# A minibinder against a DUF7668 domain-containing protein

The target is a DUF7668 domain-containing protein from Pseudomonadota.

Target sequence: MQSMDCAAVDLVKHVVELLVAGEFDAAAQVASYSRLSAEDIAEAIRSYGCILINPPSHVWQELDVISVAIAAQPTWSVVCNLWTLEEGRSDLSLVCTIAMPAGIDGPSIEIDGIYVR

Starting binder sequence: RPTTPVVIFPHTVNGVEYVVIAERDLRTGDLRRVFLAGPGADRLYELLSSDDRDEIVAAARERLAAQ

Predicted complex (target, then binder):
């Protein structure tokens, strides 16, 4: 399992921060591709029924990643547990794919899903 | 946690390694759907032969069963 570039980790963190802030349109727009619409994201979080909070800083050093070997540029599939006020670390997870830059714009993120249990 | 709604794993078909995302149907515990991670992966998956797709689906079912 290969470690992710710091810029890639920061992009995951940014998307999670948008989810915590309830900025679902922005989260979907930051993604270069999202399997979920902003409405789908909002519904997944709302139906879970807990208040999202920002994860503690150690989370960003412990992300679950799998390197995507066929990609032309460094690419990782990531599972990031979301955190809630009620639970701390929750069963609700963001699954996304991060690819390093094809130019000067920095990493890109695809939102693959938000899953429970 | 003995059961998850998704498993993510690498799998090789014809010498090419893909990252497979397999969703579990929470009601049945069986595979709901599978897709590949990465830029352009949906198109890549559609271009695979039916035999290659069947192999990926079989691998996903095995991984879910092993949970």
């Amino acid at each position: 399992m290969q470690s992710m570039d710091c810029a890639a980790v920061d992009l995951v963190k940014h998307v999670v921060e948008l989810l915590v802030a309830g900025e679902f349109d922005a989260a979907a727009q930051v993604a270069s591709y999202s399997r979920l619409s902003a409405e789908d994201i909002a519904e997944a979080i709302r139906s879970y029924g807990c208040i999202l909070i920002n994860p503690p800083s150690h989370v960003w050093q412990e992300l679950d990643v799998i390197s995507v070997a066929i990609a032309a540029q460094p690419t990782w599939s990531v599972v990031c547990n979301l955190w809630t006020l009620e639970e701390g670390r929750s069963d609700l997870s963001l699954v996304c794919t991060i690819a390093m830059p094809a130019g000067i714009d920095g990493p890109s993120i695809e939102i693959d899903g938000i899953y429970v249990r | 946690r003995p059961t998850t709604p998704v498993v993510i794993f690498p799998h090789t078909v014809n010498g090419v390694e893909y990252v497979v995302i397999a969703e579990r149907d929470l009601r049945t515990g069986d595979l709901r759907r599978v897709f590949l991670a990465g830029p352009g992966a949906d198109r890549l998956y559609e271009l695979l032969s039916s035999d290659d797709r069947d192999e990926i689906v079989a691998a996903a079912r095995e991984r879910l069963a092993a949970q």

All structures here are models, so every effect on binding is a prediction rather than a measurement.

## The third strand and first helix

Problem 1. What does p.Phe35Trp do in the binder's third strand?

Solution. The mutation is computed to be unfavorable. Binder Phe35 rests against target Arg35 and Asp112, whereas the tryptophan variant cannot be placed reliably on the target. The larger ring may not fit this space. The starting design remains the current lead.

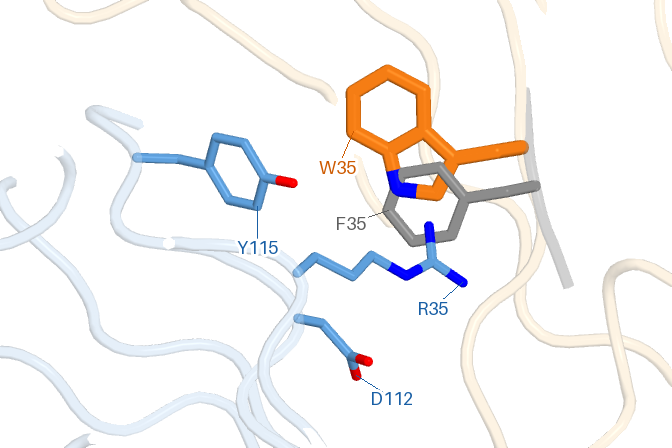
Binder p.Phe35Trp near target Arg35, Asp112 and Tyr115, with the old side chain gray, the new one orange and target residues blue. These views use one predicted model apiece and draw its polar contacts as dashes; the description keeps to bonds found in a majority of the models.

Problem 2. How does p.Asp42Trp, in the first helix, fare?

Solution. This change is also computed to be unfavorable. Binder Asp42 forms a salt bridge with target Arg35, and with tryptophan the model finds no dependable binding arrangement. Replacing the negative charge with a bulky neutral ring probably deprives the arginine of a useful partner.

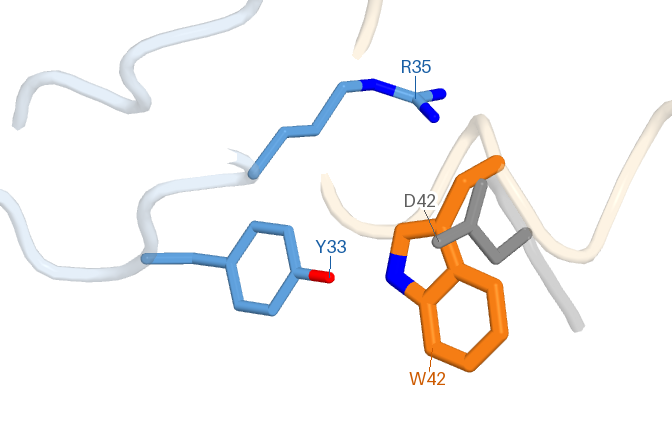
Binder p.Asp42Trp beside target Tyr33 and Arg35.

Problem 3. What happens at binder position 35 with p.Phe35Ala?

Solution. The computed effect is unfavorable, and the complex becomes uncertain. A methyl group offers little of the surface that phenylalanine presents to target Arg35 and Asp112. Since both larger and smaller side chains do worse, the site appears to need a particular fit.

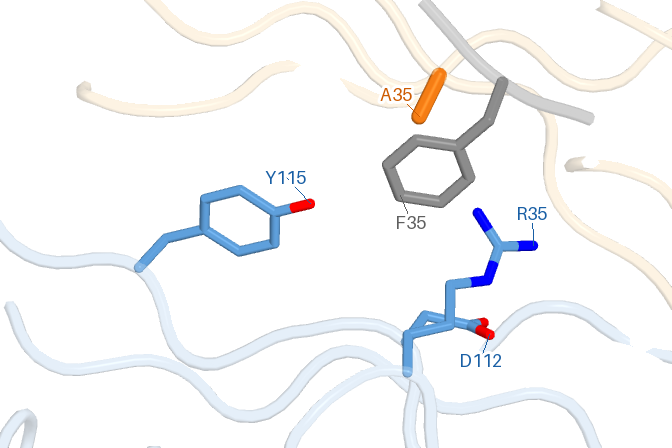
Binder p.Phe35Ala with target Arg35, Asp112 and Tyr115.

## The N-terminal segment

Problem 4. What is the effect of p.His11Leu in the first strand?

Solution. It is computed to be strongly favorable. Neither histidine nor leucine touches the target consistently, although binder Thr3 now meets target Leu92. The local contacts do not explain the gain; hydrophobic leucine may stabilize the binder's own fold. This variant becomes the current lead, and Leu11 is carried forward.

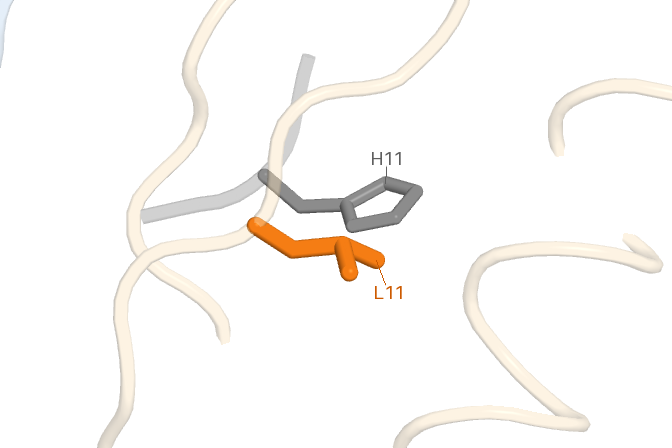
Binder p.His11Leu, with no target residue near enough to draw.

Problem 5. How does p.Pro5Gln, in the N-terminal loop, compare with the current lead?

Solution. The mutation is computed to be roughly neutral. Binder Pro5 lies against target Val116, while glutamine contacts target Arg117 and hydrogen-bonds to its backbone. Meanwhile, binder Thr3 loses touch with target Leu92 and Tyr115. The new polar interaction plausibly just offsets the lost packing, and proline stays.

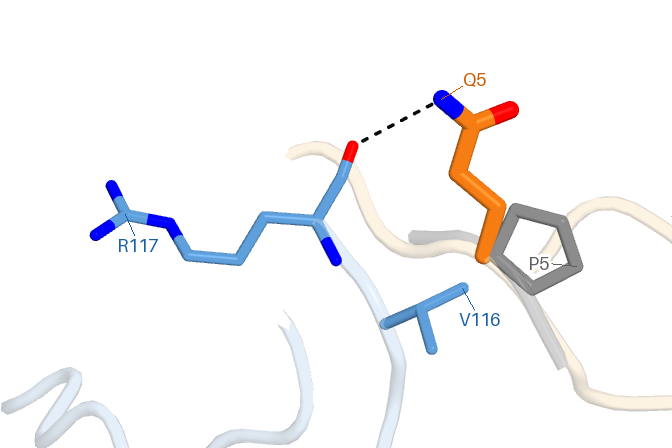
Binder p.Pro5Gln next to target Val116 and Arg117.

## The second helix and the region around the sheet

Problem 6. What follows from p.Ser50Asp in the second helix?

Solution. A strongly unfavorable effect is computed. Binder Ser50 has no lasting contact with the target, yet the aspartate variant has no trustworthy placement. No lost contact at this position accounts for that. The added charge might disturb the binder itself, which already has aspartates at positions 51 and 52.

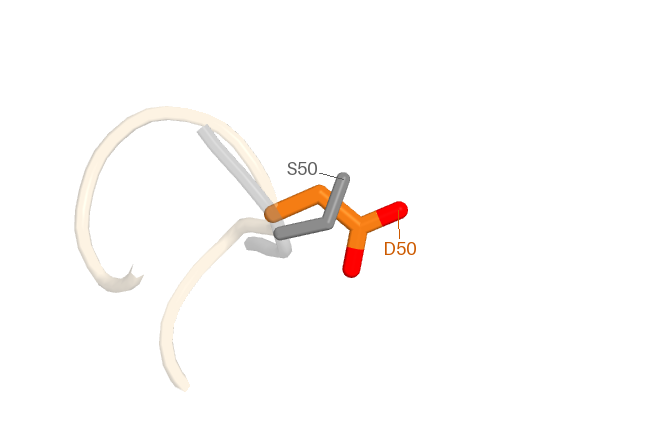
Binder p.Ser50Asp, with no target residue within drawing range.

Problem 7. What does the model make of p.Leu36Ser in the third strand?

Solution. This step is computed to be highly unfavorable. Binder Leu36 only grazes target Arg35 in the current lead, but serine leaves the whole complex in doubt. The leucine's main role may be to support the binder's fold, a job that a small polar side chain would do poorly.

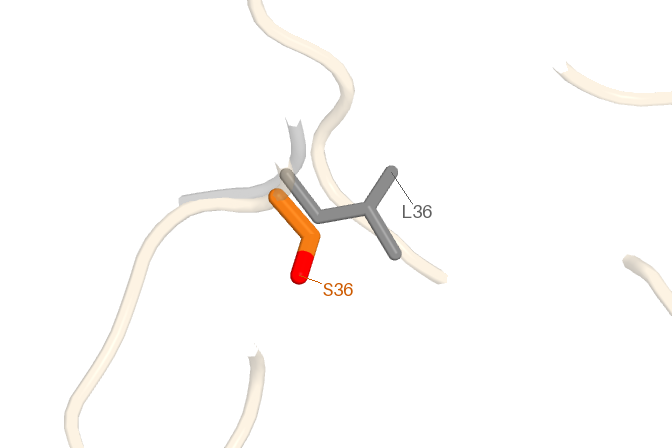
Binder p.Leu36Ser, shown without target residues because none is close enough.

Problem 8. How does p.Gly38Leu, in the loop after the third strand, turn out?

Solution. The change is computed to be markedly unfavorable. Binder Gly38 brushes target Thr97 and Glu110, whereas leucine reaches target Ile70 and Ala71, and binder Pro39 meets target Thr97. However, binder Thr3 parts from target Tyr115, and binder Pro10 from target Ile66. Accommodating a side chain here seems to shift the binder, at a cost the new contacts do not repay.

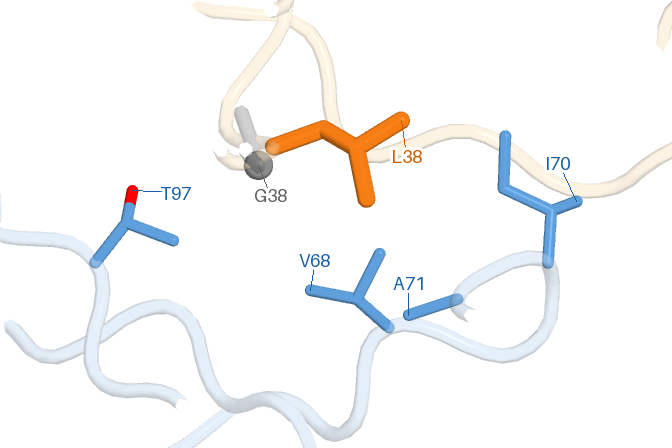
Binder p.Gly38Leu among target Val68, Ile70, Ala71 and Thr97.

Problem 9. What does p.Phe35Ile do in the third strand?

Solution. Isoleucine is computed to be strongly unfavorable. The phenylalanine's packing against target Arg35 and Asp112 gives way to an unresolved binding arrangement. Taken with the tryptophan and alanine results, this suggests that hydrophobicity is not enough. A flat ring of phenylalanine's size may best suit the arginine's planar charged group.

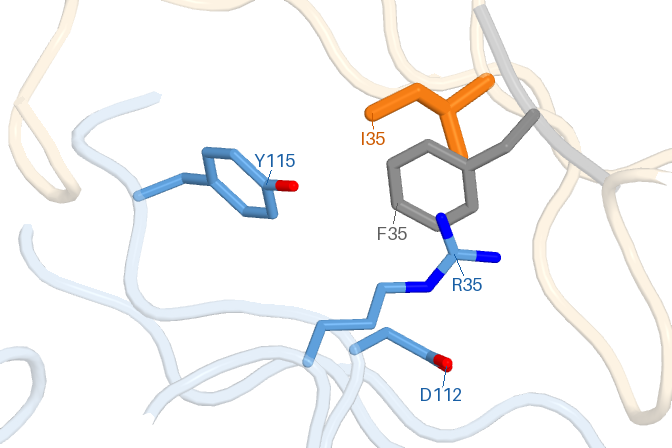
Binder p.Phe35Ile facing target Arg35, Asp112 and Tyr115.

Problem 10. What comes of p.Val19Gly in the second strand?

Solution. The computed outcome is very unfavorable. Binder Val19 nestles against target Ile66 and Val68, and the glycine variant cannot be positioned with confidence. Glycine removes the side chain that covers this hydrophobic patch, and its flexibility probably weakens the strand as well.

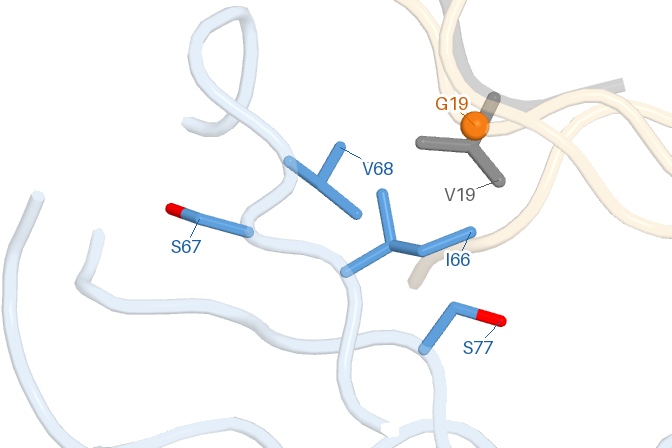
Binder p.Val19Gly with target Ile66, Ser67, Val68 and Ser77.

## The loops

Problem 11. How does p.Arg1Tyr affect the binder's N-terminus?

Solution. It is computed to be strongly unfavorable. Binder Arg1 lies along target Tyr48 and forms a salt bridge with target Glu87; with tyrosine, no reliable complex emerges. An aromatic ring could offer packing but carries no positive charge, so the salt bridge is likely an important anchor.

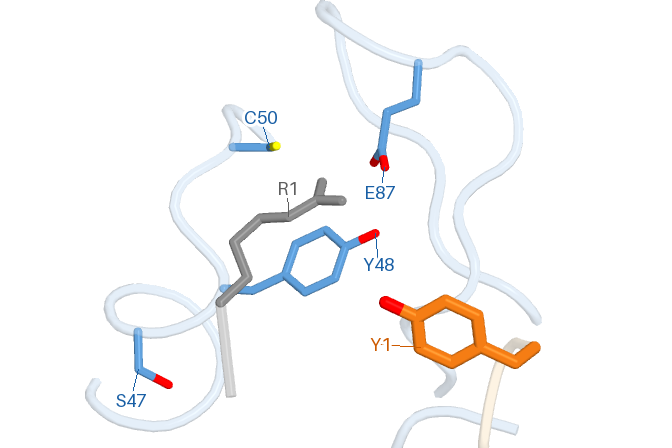
Binder p.Arg1Tyr, overlaid on the earlier design's pose, with target Ser47, Tyr48, Cys50 and Glu87.

Problem 12. What is the result of p.Gly38Asp in the loop following the third strand?

Solution. Here the effect is computed to be highly unfavorable. Like glycine, aspartate only skims target Thr97 and Glu110. Binder Val19 gains target Ser77 and binder Ala41 gains target Tyr33, but binder Pro5 leaves target Val116 and binder Pro10 leaves target Ile66. Leucine and aspartate both disrupt distant packing, which suggests that the loop depends on glycine's small size or backbone freedom.

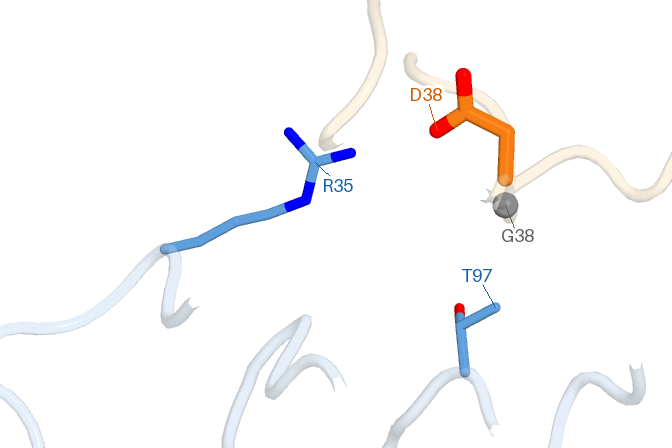
Binder p.Gly38Asp near target Arg35 and Thr97.

## The first strand, helices and hairpin loop

Problem 13. What does p.Ile8Val do in the first strand?

Solution. The mutation is computed to be favorable. Binder Ile8 contacts target Val95, while valine contacts both Val79 and Val95, and binder Val19 also reaches target Ser77. Valine keeps the branched, hydrophobic character with one carbon fewer, which may let the strand settle closer to the target's sheet. The current lead now carries Val8 along with Leu11.

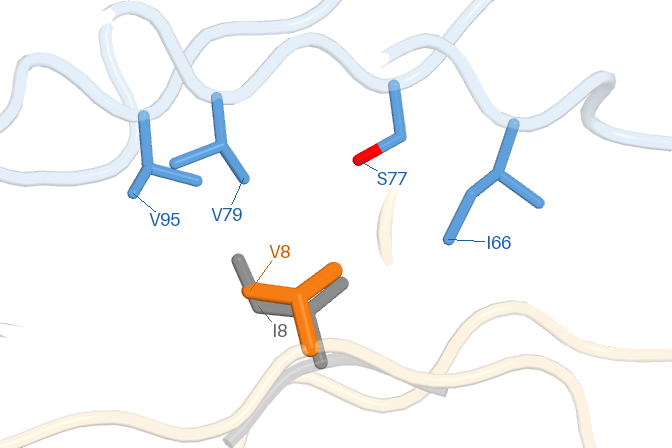
Binder p.Ile8Val with target Ile66, Ser77, Val79 and Val95.

Problem 14. How does p.Ser50Asp fare in the second helix of this updated lead?

Solution. Once more it is computed to be strongly unfavorable. Neither serine nor aspartate keeps a contact with the target, but the salt bridge between binder Arg1 and target Glu87 disappears. The penalty on both backgrounds points to an indirect effect, whose route the contacts do not reveal.

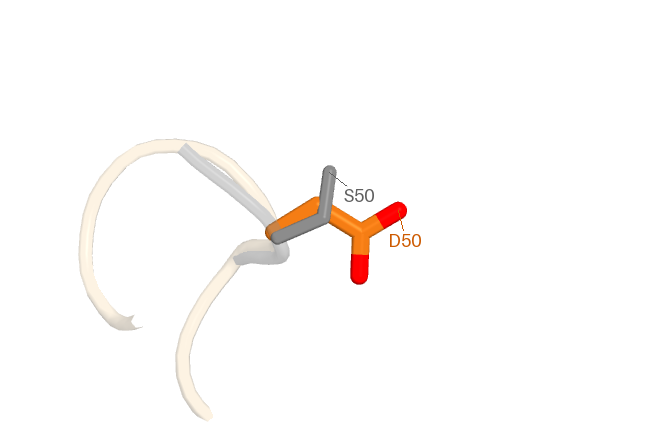
Binder p.Ser50Asp in the Val8 background, with no target residue close enough to show.

Problem 15. What happens with p.Leu44Val in the first helix?

Solution. A large unfavorable effect is computed. Binder Leu44 lightly touches target Ile70, and valine makes no consistent contact. Binder Arg1 also loses target Tyr48 and Glu87, and binder Val19 loses target Ser77. Valine is shorter and less suited to helices, so it may alter the internal packing that aligns the binding face.

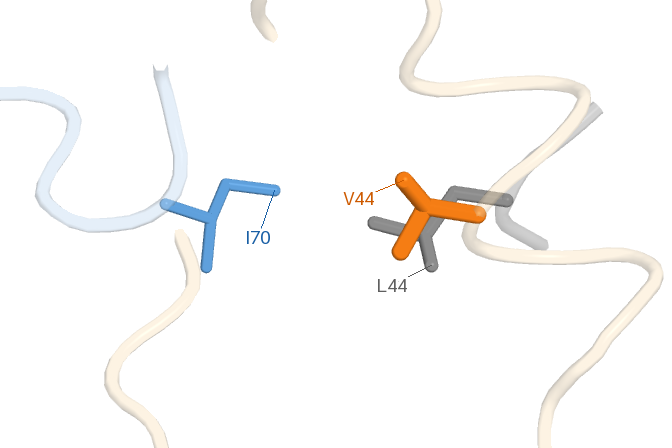
Binder p.Leu44Val beside target Ile70.

Problem 16. What is the consequence of p.Pro10Ala in the first strand?

Solution. Alanine is computed to be very unfavorable. Binder Pro10 sits against target Ile66, which alanine scarcely reaches, and the salt bridge from binder Arg1 to target Glu87 is lost. The proline ring probably supplies both a nonpolar surface and a backbone constraint that positions the N-terminal segment.

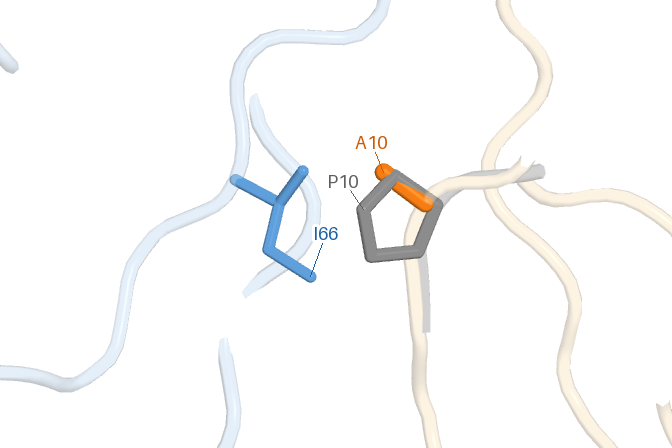
Binder p.Pro10Ala next to target Ile66.

Problem 17. How does p.Asp25Ser, in the loop between the second and third strands, compare?

Solution. This mutation is computed to be strongly unfavorable. Neither residue engages the target steadily, yet binder Arg1 loses its salt bridge with target Glu87 and binder Phe35 separates from target Asp112. Aspartate often braces turns through hydrogen bonds and may do so here, though the contacts do not establish this.

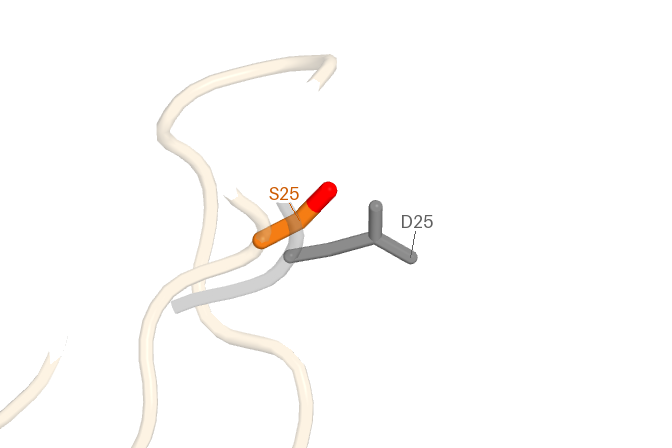
Binder p.Asp25Ser, with no target residue near enough to include.

## The whole interface

The best design is p.Ile8Val/p.His11Leu. Relative to the start, the pair is computed to be strongly favorable, and the interface is predicted with confidence.

Final binder sequence: RPTTPVVVFPLTVNGVEYVVIAERDLRTGDLRRVFLAGPGADRLYELLSSDDRDEIVAAARERLAAQ

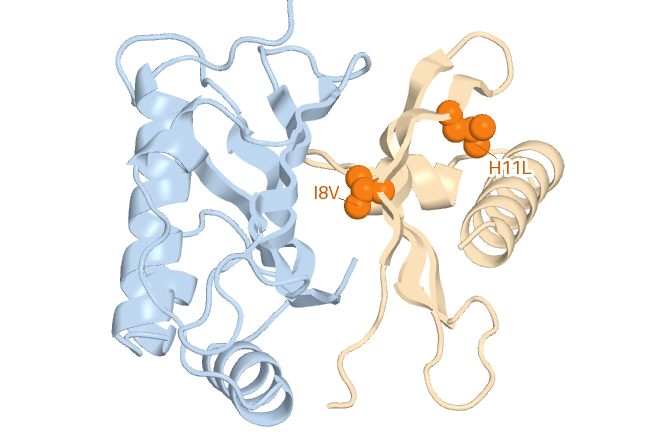
The final complex, with the target pale blue, the binder pale orange and the side chains changed by p.Ile8Val/p.His11Leu as orange spheres.

The predictions favor a binder that covers the target's sheet with compact nonpolar side chains. Binder Val8 meets target Val79 and Val95, binder Pro10 meets target Ile66, and binder Val19 meets target Ile66, Val68 and Ser77. Charged partners complete the fit, with binder Arg1 for target Glu87 and binder Asp42 for target Arg35. At binder position 35, against target Arg35 and Asp112, phenylalanine is preferred to every alternative tried.

Binder residues 3 to 6 run along target Tyr115 and Val116, with backbone hydrogen bonds from Thr4 and Val6 to the latter. Of these, only position 5 is varied, and it tolerates glutamine. Binder Tyr18 against target Ile70, binder Ile21 against target Asp112 and the hydrogen bond from binder Glu23 to target Tyr115 also appear in the model, but remain untested.

Where direct contact is light or absent, the predictions favor leucine at binder positions 11, 36 and 44, glycine at 38, aspartate at 25 and serine at 50, probably to maintain the binder's shape. They argue against removing the salt-bridging charges, trimming Pro10 or Val19, and adding a side chain at position 38, even one that makes new contacts.